# Tuning a nanobody against a carboxymuconolactone decarboxylase-like protein

The starting design is a 119-residue nanobody (VHH) modelled against a carboxymuconolactone decarboxylase-like domain-containing protein from Pseudomonadota. Every structure and binding outcome here comes from computation, with no experimental measurement. Residues are numbered sequentially along each chain, without an antibody numbering scheme.

Target sequence: MNSGEQTRREVMGDAFVDKAMNQSNLFTEDMQSYINEHCWGSVWQSNAINRKTRSLLTLSCLVALKAPEELKGHIRGAINNGCTLIEIKEALLHTGVYCGAPALQQAFRAANEVLTEMDLIPKDMTNHDSP

Starting nanobody: EVQLLESGGGLVQPGGSLRLSCAASGRTSGILFMAWFRQAPGKERELVSEIAADGSTGYADSVKGRFTISRDNSKNTLYLQMNSLKPEDTAVYYCNAYVKGSSDGYSYWGQGTLVTVSS

Predicted structure:
């Protein structure tokens, strides 16, 4: 396992990386190698700013790019890197001031979905999930 | 696995104070943050306050200046000091911990403690 893939696993989680790598085929495998080498094996290796800060910067970029599927993965990564719920909320709000309401709304819908899956924000008020 | 047990809830008059406690037990070494949430009748559970492993804290706007979160790492206990309580603070308060495993994390919740602010 190269240093890029190892860092990707540390930030995004093994389940995330396993899914990405297991879904790879001859057409997409070079994309996975590109991501592991040039993202995770490059800028993410530097300690000049910590991983928490890198995660928040990444969220901001993904809001601006209107990339909600990638944003969902990086919300999970941000939590794994020690970002808290309020820090993530504030980063998204801050970015939205510069990106506009449609991008902000899309980002919050994506974040709400993943944080609900992580059991960090409440589900609907139905009781069917009670033990 | 982590187990969380809240205590300290009760009935209090407006303007009063309460201190909630949450004792954490089990495998507590991977806690990335702990938080207090609350759920009023007929409402969604909402974040009240959080404290990260590095000690940084955050608060919902509705409780800033009135509530103080703290954590005693030697006792694995989370606290919420609630001052200047209002009827709007009436809710079941839940302790939450997010725990990083070897690669993936898990959210753990306590059973809740009821706070009623009423004359």
């Amino acid at each position: 396992m190269n240093s890029g893939e190892q860092t990707r696993r540390e930030v995004m989680g093994d389940a995330f990386v396993d899914k990405a790598m297991n879904q790879s085929n001859l057409f997409t495998e070079d994309m996975q190698s590109y991501i592991n080498e040039h993202c995770w094996g490059s800028v993410w290796q530097s300690n000049a700013i910590n991983r928490k800060t890198r995660s928040l910067l990444t969220l901001s970029c993904l809001v601006a790019l209107k990339a909600p599927e990638e944003l969902k993965g990086h919300i999970r990564g941000a939590i794994n890197n020690g970002c808290t719920l309020i820090e993530i909320k504030e980063a998204l709000l801050h970015t939205g001031v510069y990106c506009g309401a449609p991008a902000l709304q899309q980002a919050f819908r994506a974040a709400n979905e993943v944080l609900t899956e992580m059991d960090l924000i409440p589900k609907d008020m139905t009781n069917h999930d009670s033990p | 696995e982590v187990q969380l047990l809240e205590s300290g809830g009760g009935l209090v008059q407006p303007g009063g104070s309460l201190r909630l406690s949450c004792a954490a037990s089990g495998r507590t070494s991977g806690i990335l943050f702990m938080a207090w949430f609350r759920q009023a009748p007929g409402k969604e559970r909402e974040l009240v306050s959080e404290i990260a492993a590095d000690g940084s804290t955050g608060y919902a706007d509705s409780v800033k200046g009135r509530f103080t979160i703290s954590r005693d790492n030697s006792k694995n206990t989370l606290y919420l000091q609630m001052n200047s309580l209002k009827p709007e603070d009436t809710a079941v308060y839940y302790c939450n911990a997010y725990v990083k495993g070897s690669s993936d994390g898990y959210s753990y919740w306590g059973q809740g403690t009821l706070v009623t602010v009423s004359s």

The nanobody sits across several target helices and their adjoining loops. Its Phe33, Leu47 and Tyr98 cover a hydrophobic patch formed by target Ile79, Leu85, Ile86, Met118 and Leu120. In CDR2, Glu50 hydrogen-bonds to target Thr84 and the backbone just beyond, while Asp54 forms a salt bridge with target Lys52. Nanobody Lys100 reaches the backbone of target Glu10, and nanobody Ser107 and Trp109 meet target Asp119.

## Step 1: Asn96Leu

Asn96Leu, at the base of CDR3, is predicted to improve binding. The asparagine only grazes target Asp119 and Leu120, whereas leucine packs against Leu120. A nonpolar side chain probably suits this neighbor better than an amide, which is costly to strip of water. Nanobody Ser103 and Ser107 also gain hydrogen bonds to the target backbone at Ala15 and Met118, respectively. This variant becomes the running best.

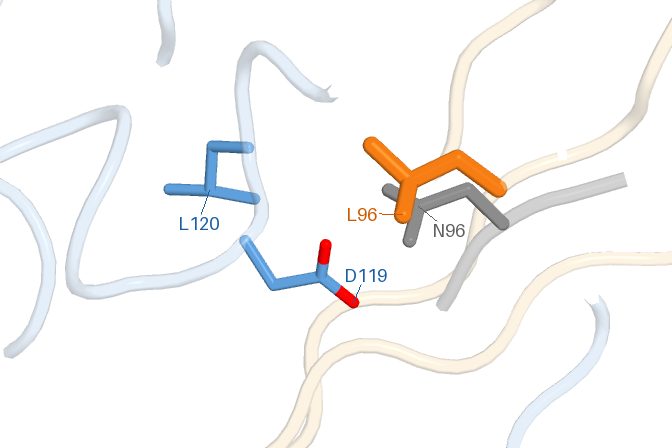
Asn96Leu beside target Asp119 and Leu120, with the old side chain in gray, the new one in orange and target residues in blue. Throughout, dashed lines are the polar contacts of just the one model drawn; some don't hold up in repeat predictions, and the text doesn't count them.

## Step 2: Glu50His

With Glu50His in CDR2, computed binding goes down sharply. Glutamate packs against target Thr84 and Ile86 and hydrogen-bonds to Thr84 and the backbone of Leu85 and Ile86. The histidine variant cannot be placed reliably on the target. A carboxylate is well suited to accepting bonds from backbone NH groups at the start of a helix, an arrangement that an imidazole ring probably cannot reproduce. Glu50 stays.

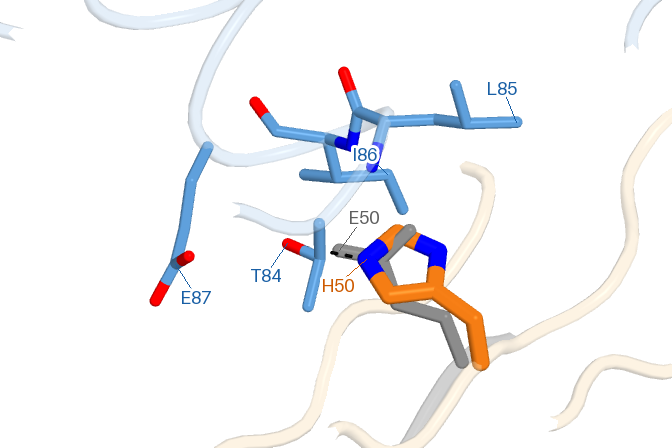
Glu50His with target Thr84, Leu85, Ile86 and Glu87.

## Step 3: Tyr59His

Tyr59His, also in CDR2, leaves computed binding about the same. Either ring merely brushes target Ile86, so the exchange seems to offer little to gain or lose. The running best keeps its tyrosine.

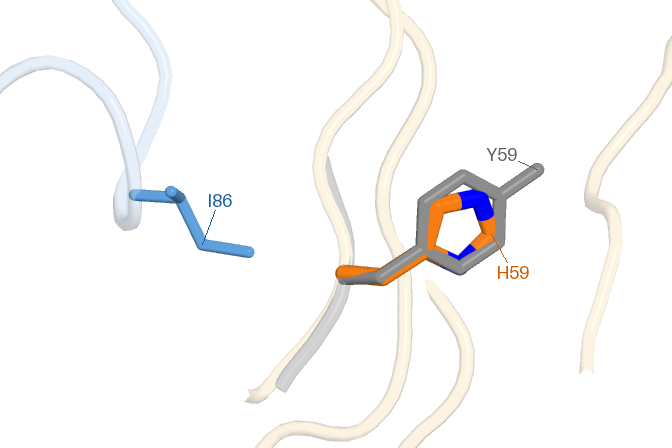
Tyr59His near target Ile86.

## Step 4: Tyr98Phe

The CDR3 variant Tyr98Phe is expected to bind about as well as the running best. Phenylalanine retains the packing against target Ile79, Met118 and Leu120, and the backbone of nanobody Gly105 gains a hydrogen bond to target Asn80. The ring appears to matter more than the hydroxyl in this setting. The mutation is not adopted.

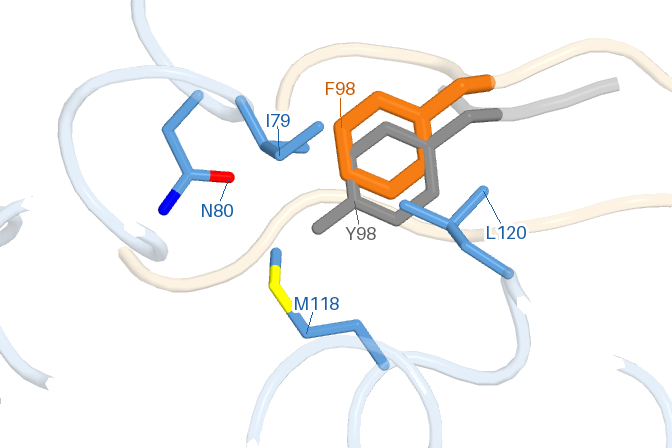
Tyr98Phe among target Ile79, Asn80, Met118 and Leu120.

## Step 5: Tyr106Ile

Tyr106Ile is predicted to make little difference to binding. Neither side chain at this CDR3 position holds a steady contact with the target. Nanobody Glu44 picks up packing against target Asp124, without evident benefit, and Tyr106 is retained.

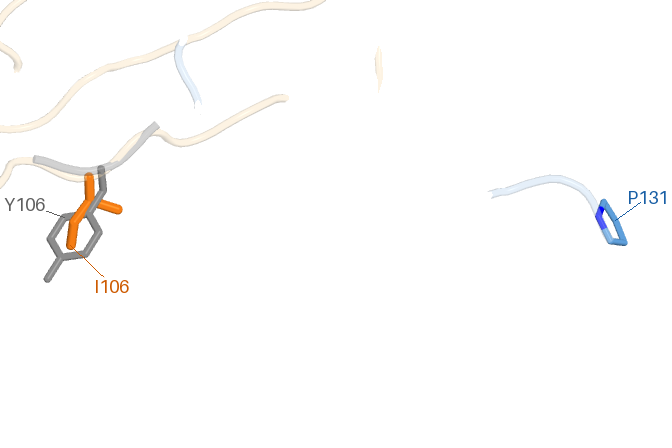
Tyr106Ile with target Pro131.

## Step 6: Asp54Phe/Tyr59Arg

Together, the CDR2 mutations Asp54Phe/Tyr59Arg are predicted to impair binding. Phe54 gives up the salt bridge with target Lys52 and finds no lasting contact in its place. Arg59, like the tyrosine, hardly reaches target Ile86, while nanobody Phe37 gains packing against target Pro122. The lost charge pair is a plausible cause, though neither mutation is tested alone. Both are dropped.

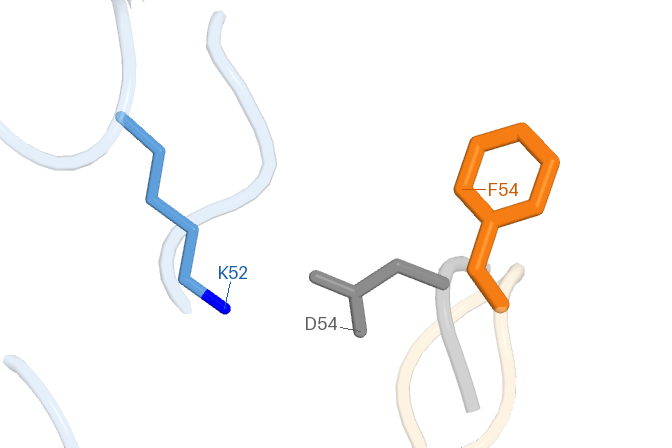
Asp54Phe beside target Lys52.

## Step 7: Leu32Ile/Ala52Pro

The Leu32Ile/Ala52Pro variant is expected to be a weaker binder. In CDR1, Ile32 keeps leucine's contact with target Asn80 and adds Gly82. In CDR2, Pro52 packs against target Thr84, which alanine only skims. Nanobody Lys100 gains a bond to the backbone of target Glu10, but nanobody Phe33 loses target Leu85. The contacts do not clearly explain the decline, and the pair is discarded.

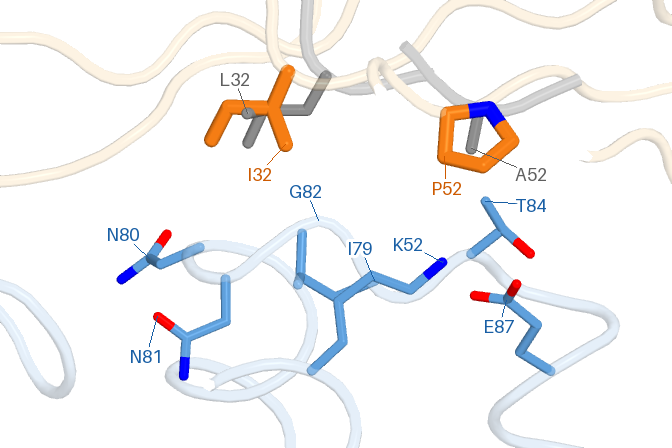
Leu32Ile/Ala52Pro with target Lys52, Asn80, Gly82, Thr84 and their neighbors.

## Step 8: Tyr98Trp/Ser107Asp

Computed binding goes down with Tyr98Trp/Ser107Asp in CDR3. Tryptophan still packs against target Ile79, Met118 and Leu120. Asp107, however, loses serine's hydrogen bonds to the backbone of target Met118 and Asp119 and puts a negative charge beside Asp119. Nanobody Phe33, Ser103 and Trp109 also lose contacts. Charge repulsion may contribute, but so may the larger ring. Neither mutation is kept.

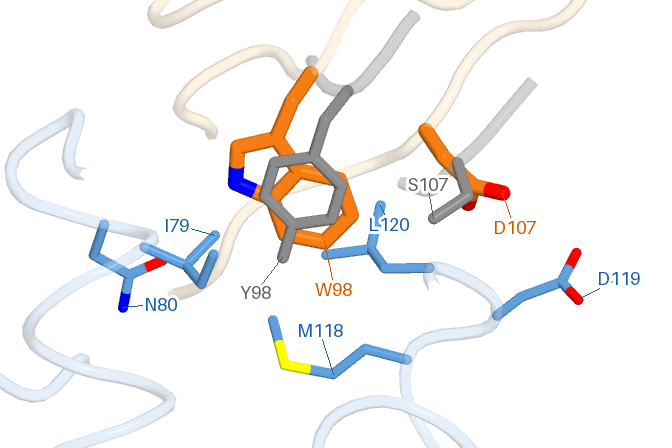
Tyr98Trp/Ser107Asp with target Ile79, Asn80, Met118, Asp119 and Leu120.

## Step 9: Gly105Ser

Gly105Ser is predicted to impair binding. Both residues make only glancing contact with target Asn80, but nearby in CDR3, Ser103 loses its bond to the backbone of target Ala15. Glycine may permit a loop shape that serine disfavors. Gly105 remains.

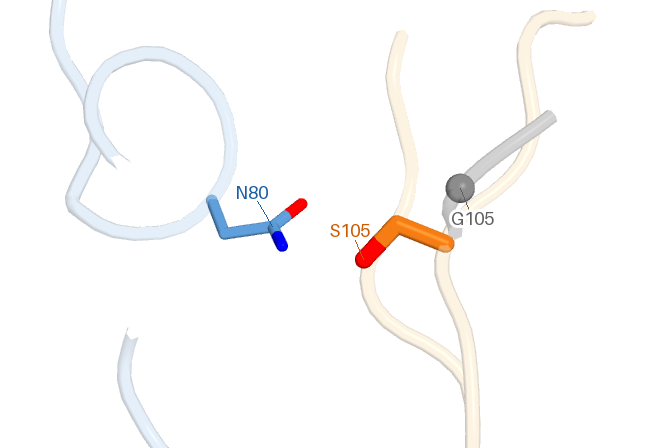
Gly105Ser near target Asn80.

## Step 10: Ser29Arg

Computed binding holds roughly level with Ser29Arg in CDR1. Neither serine nor arginine engages the target consistently, so the added charge apparently has no partner. The running best is unchanged.

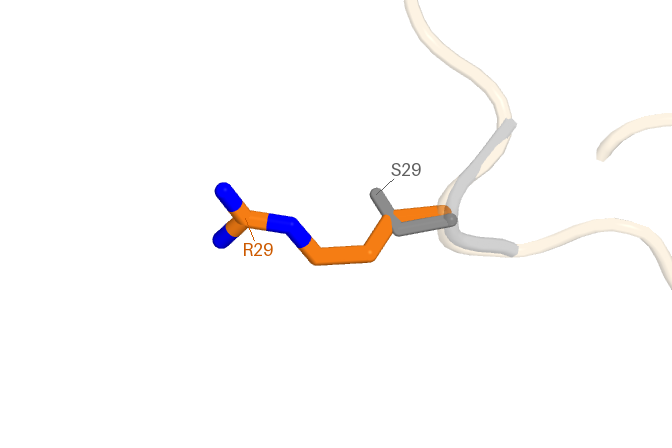
Ser29Arg, with no target residue close enough to be drawn.

## Step 11: Glu50Arg/Leu96Phe

Glu50Arg/Leu96Phe is expected to be a much weaker binder. Glu50 and Leu96 normally engage target Thr84 to Ile86 and Leu120, respectively, but this variant has no dependable modelled pose. Arginine's positive, hydrogen-donating group is a poor substitute for a carboxylate. Given step 2, losing Glu50 could be enough to explain the result, so the effect of Phe96 is unknown. Both mutations are set aside.

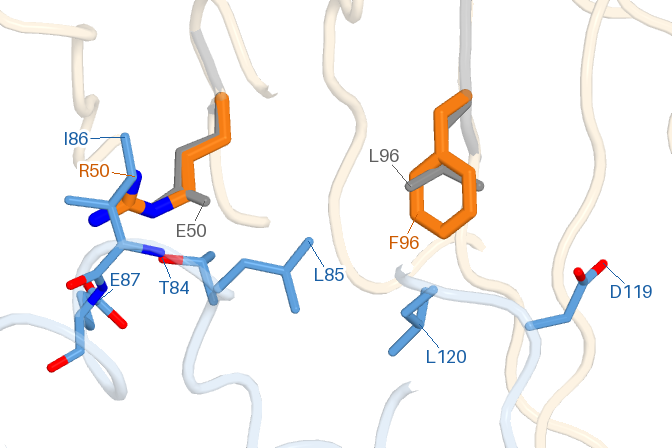
Glu50Arg/Leu96Phe laid onto the earlier design's pose, with target Thr84 to Glu87, Asp119 and Leu120.

## Step 12: Ser56Tyr/Ser107Val

Computed binding goes up with Ser56Tyr/Ser107Val. In CDR2, Tyr56 trades serine's hydrogen bond to target Glu87 for packing against Thr84 and Glu87. In CDR3, Val107 gives up bonds to the target backbone and packs against Asp119 and Leu120. Elsewhere, nanobody Ser102 gains a backbone bond to target Asp14, Phe33 and Phe37 lose target Leu85, and Trp109 loses its bond to the backbone of target Asp119.

The new packing may outweigh these losses, since exposed hydrogen bonds compete with water and often yield little. The credit cannot be divided between the mutations, and both enter the running best.

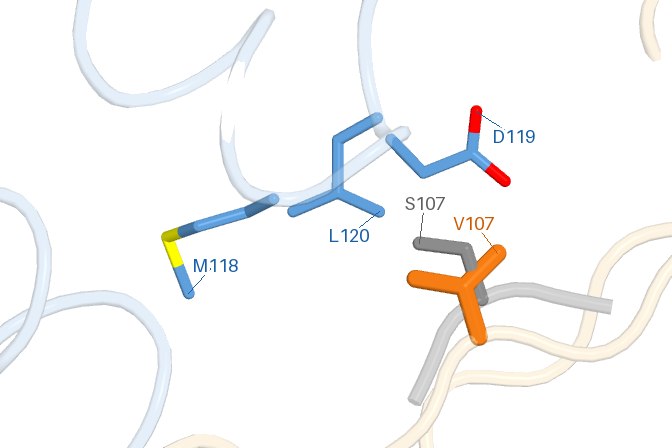
Ser107Val beside target Met118, Asp119 and Leu120.

## Step 13: Ala52Phe/Tyr59Leu

The CDR2 pair Ala52Phe/Tyr59Leu is predicted to impair binding severely. Nanobody Ala52 lies at the edge of contact with target Lys52, Gly82 and Thr84, as Tyr59 does with target Ile86. After mutation, no trustworthy pose emerges. Position 52 may have room only for a small side chain, which would also fit step 7, but both tests involve a second mutation. The pair is not carried forward.

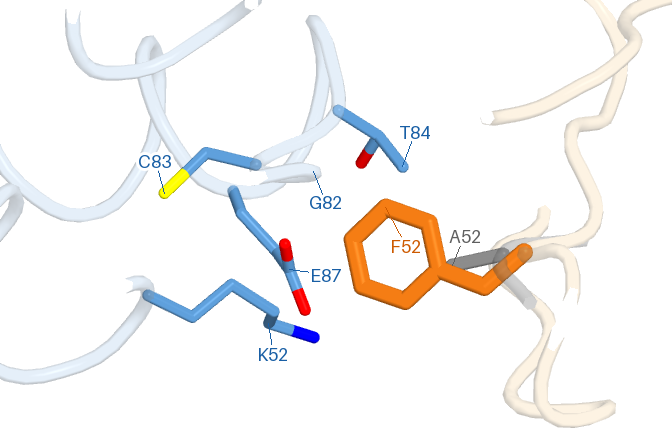
Ala52Phe with target Lys52, Gly82, Cys83, Thr84 and Glu87.

## Step 14: Ser103Asn

Ser103Asn in CDR3 is expected to give a stronger binder. Serine hydrogen-bonds to the backbone of target Asp14 and Ala15. Asparagine instead packs against target Arg9, Glu10 and Asp14 and hydrogen-bonds to Asp14, while its own backbone stays bonded to target Asn80. The longer amide seems to fit this polar surface more fully.

Other contacts shift too. Nanobody Leu32 gains target Gly82, Phe37 regains target Leu85, and Tyr98 exchanges target Leu120 for Asn80. Nanobody Ser102 loses its backbone bond, and Asp104 its salt bridge with target Arg76. Asn103 joins the running best.

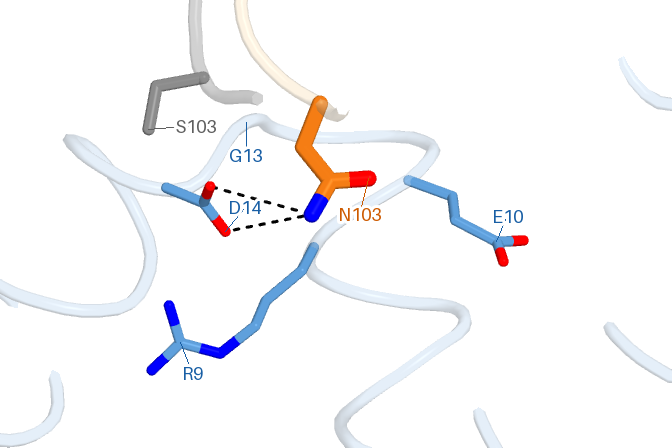
Ser103Asn with target Arg9, Glu10, Gly13 and Asp14, the old binder laid onto the new pose.

## Step 15: Lys100Tyr

With Lys100Tyr in CDR3, computed binding goes down steeply. Lysine hydrogen-bonds to the backbone of target Glu10 and Asn80 and packs against Asn80, whereas tyrosine scarcely contacts these residues or Arg9. Nanobody Asn103 also loses target Arg9, and several packing gains of step 14 are reversed. Lysine's flexible chain and ammonium group probably bridge these backbone carbonyls in a way a rigid ring cannot. Lys100 stays.

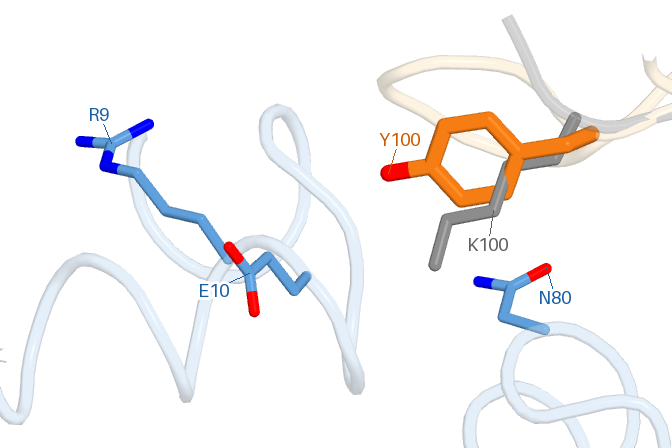
Lys100Tyr with target Arg9, Glu10 and Asn80.

## The final design

The best design overall comes from step 14 and carries Ser56Tyr/Asn96Leu/Ser103Asn/Ser107Val. Its interface is modelled with confidence, and it is expected to be a much stronger binder than the starting design.

Final nanobody: EVQLLESGGGLVQPGGSLRLSCAASGRTSGILFMAWFRQAPGKERELVSEIAADGYTGYADSVKGRFTISRDNSKNTLYLQMNSLKPEDTAVYYCLAYVKGSNDGYVYWGQGTLVTVSS

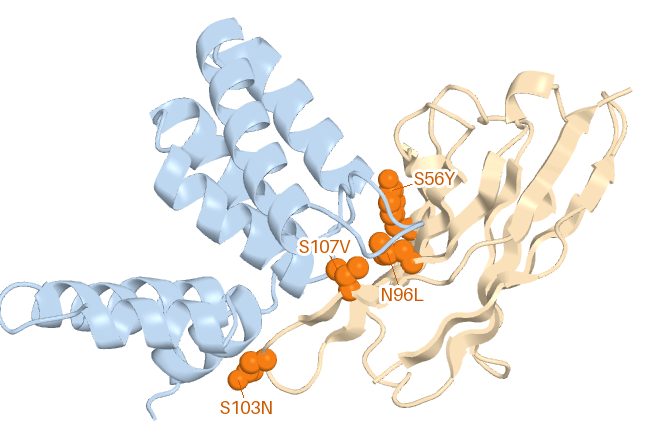
The final complex, with the target in pale blue, the nanobody in pale orange and side chains that differ from the start as orange spheres.

## What this target wants from a binder

The predictions favor polar anchors around a hydrophobic center. The clearest anchors are nanobody Glu50, presenting a carboxylate to target Thr84 to Ile86, and Lys100, reaching the backbone of target Glu10 and Asn80. They also favor an amide at nanobody position 103 beside target Asp14 and, less certainly, an acid at 54 opposite target Lys52.

In the center, the models favor leucine at nanobody position 96 against target Leu120, and tyrosine or phenylalanine at 98 against target Ile79 and Met118. Nanobody Tyr56 and Val107 are supported as a pair. Phe33, Phe37 and Leu47 complete the nanobody's packing but are untested.

The predictions argue against replacing either main anchor or nanobody Gly105. Paired mutations also suggest avoiding bulk at nanobody position 52 and a negative charge at 107, next to target Asp119. The single changes tried at peripheral nanobody positions 29, 59 and 106 offer no predicted gain.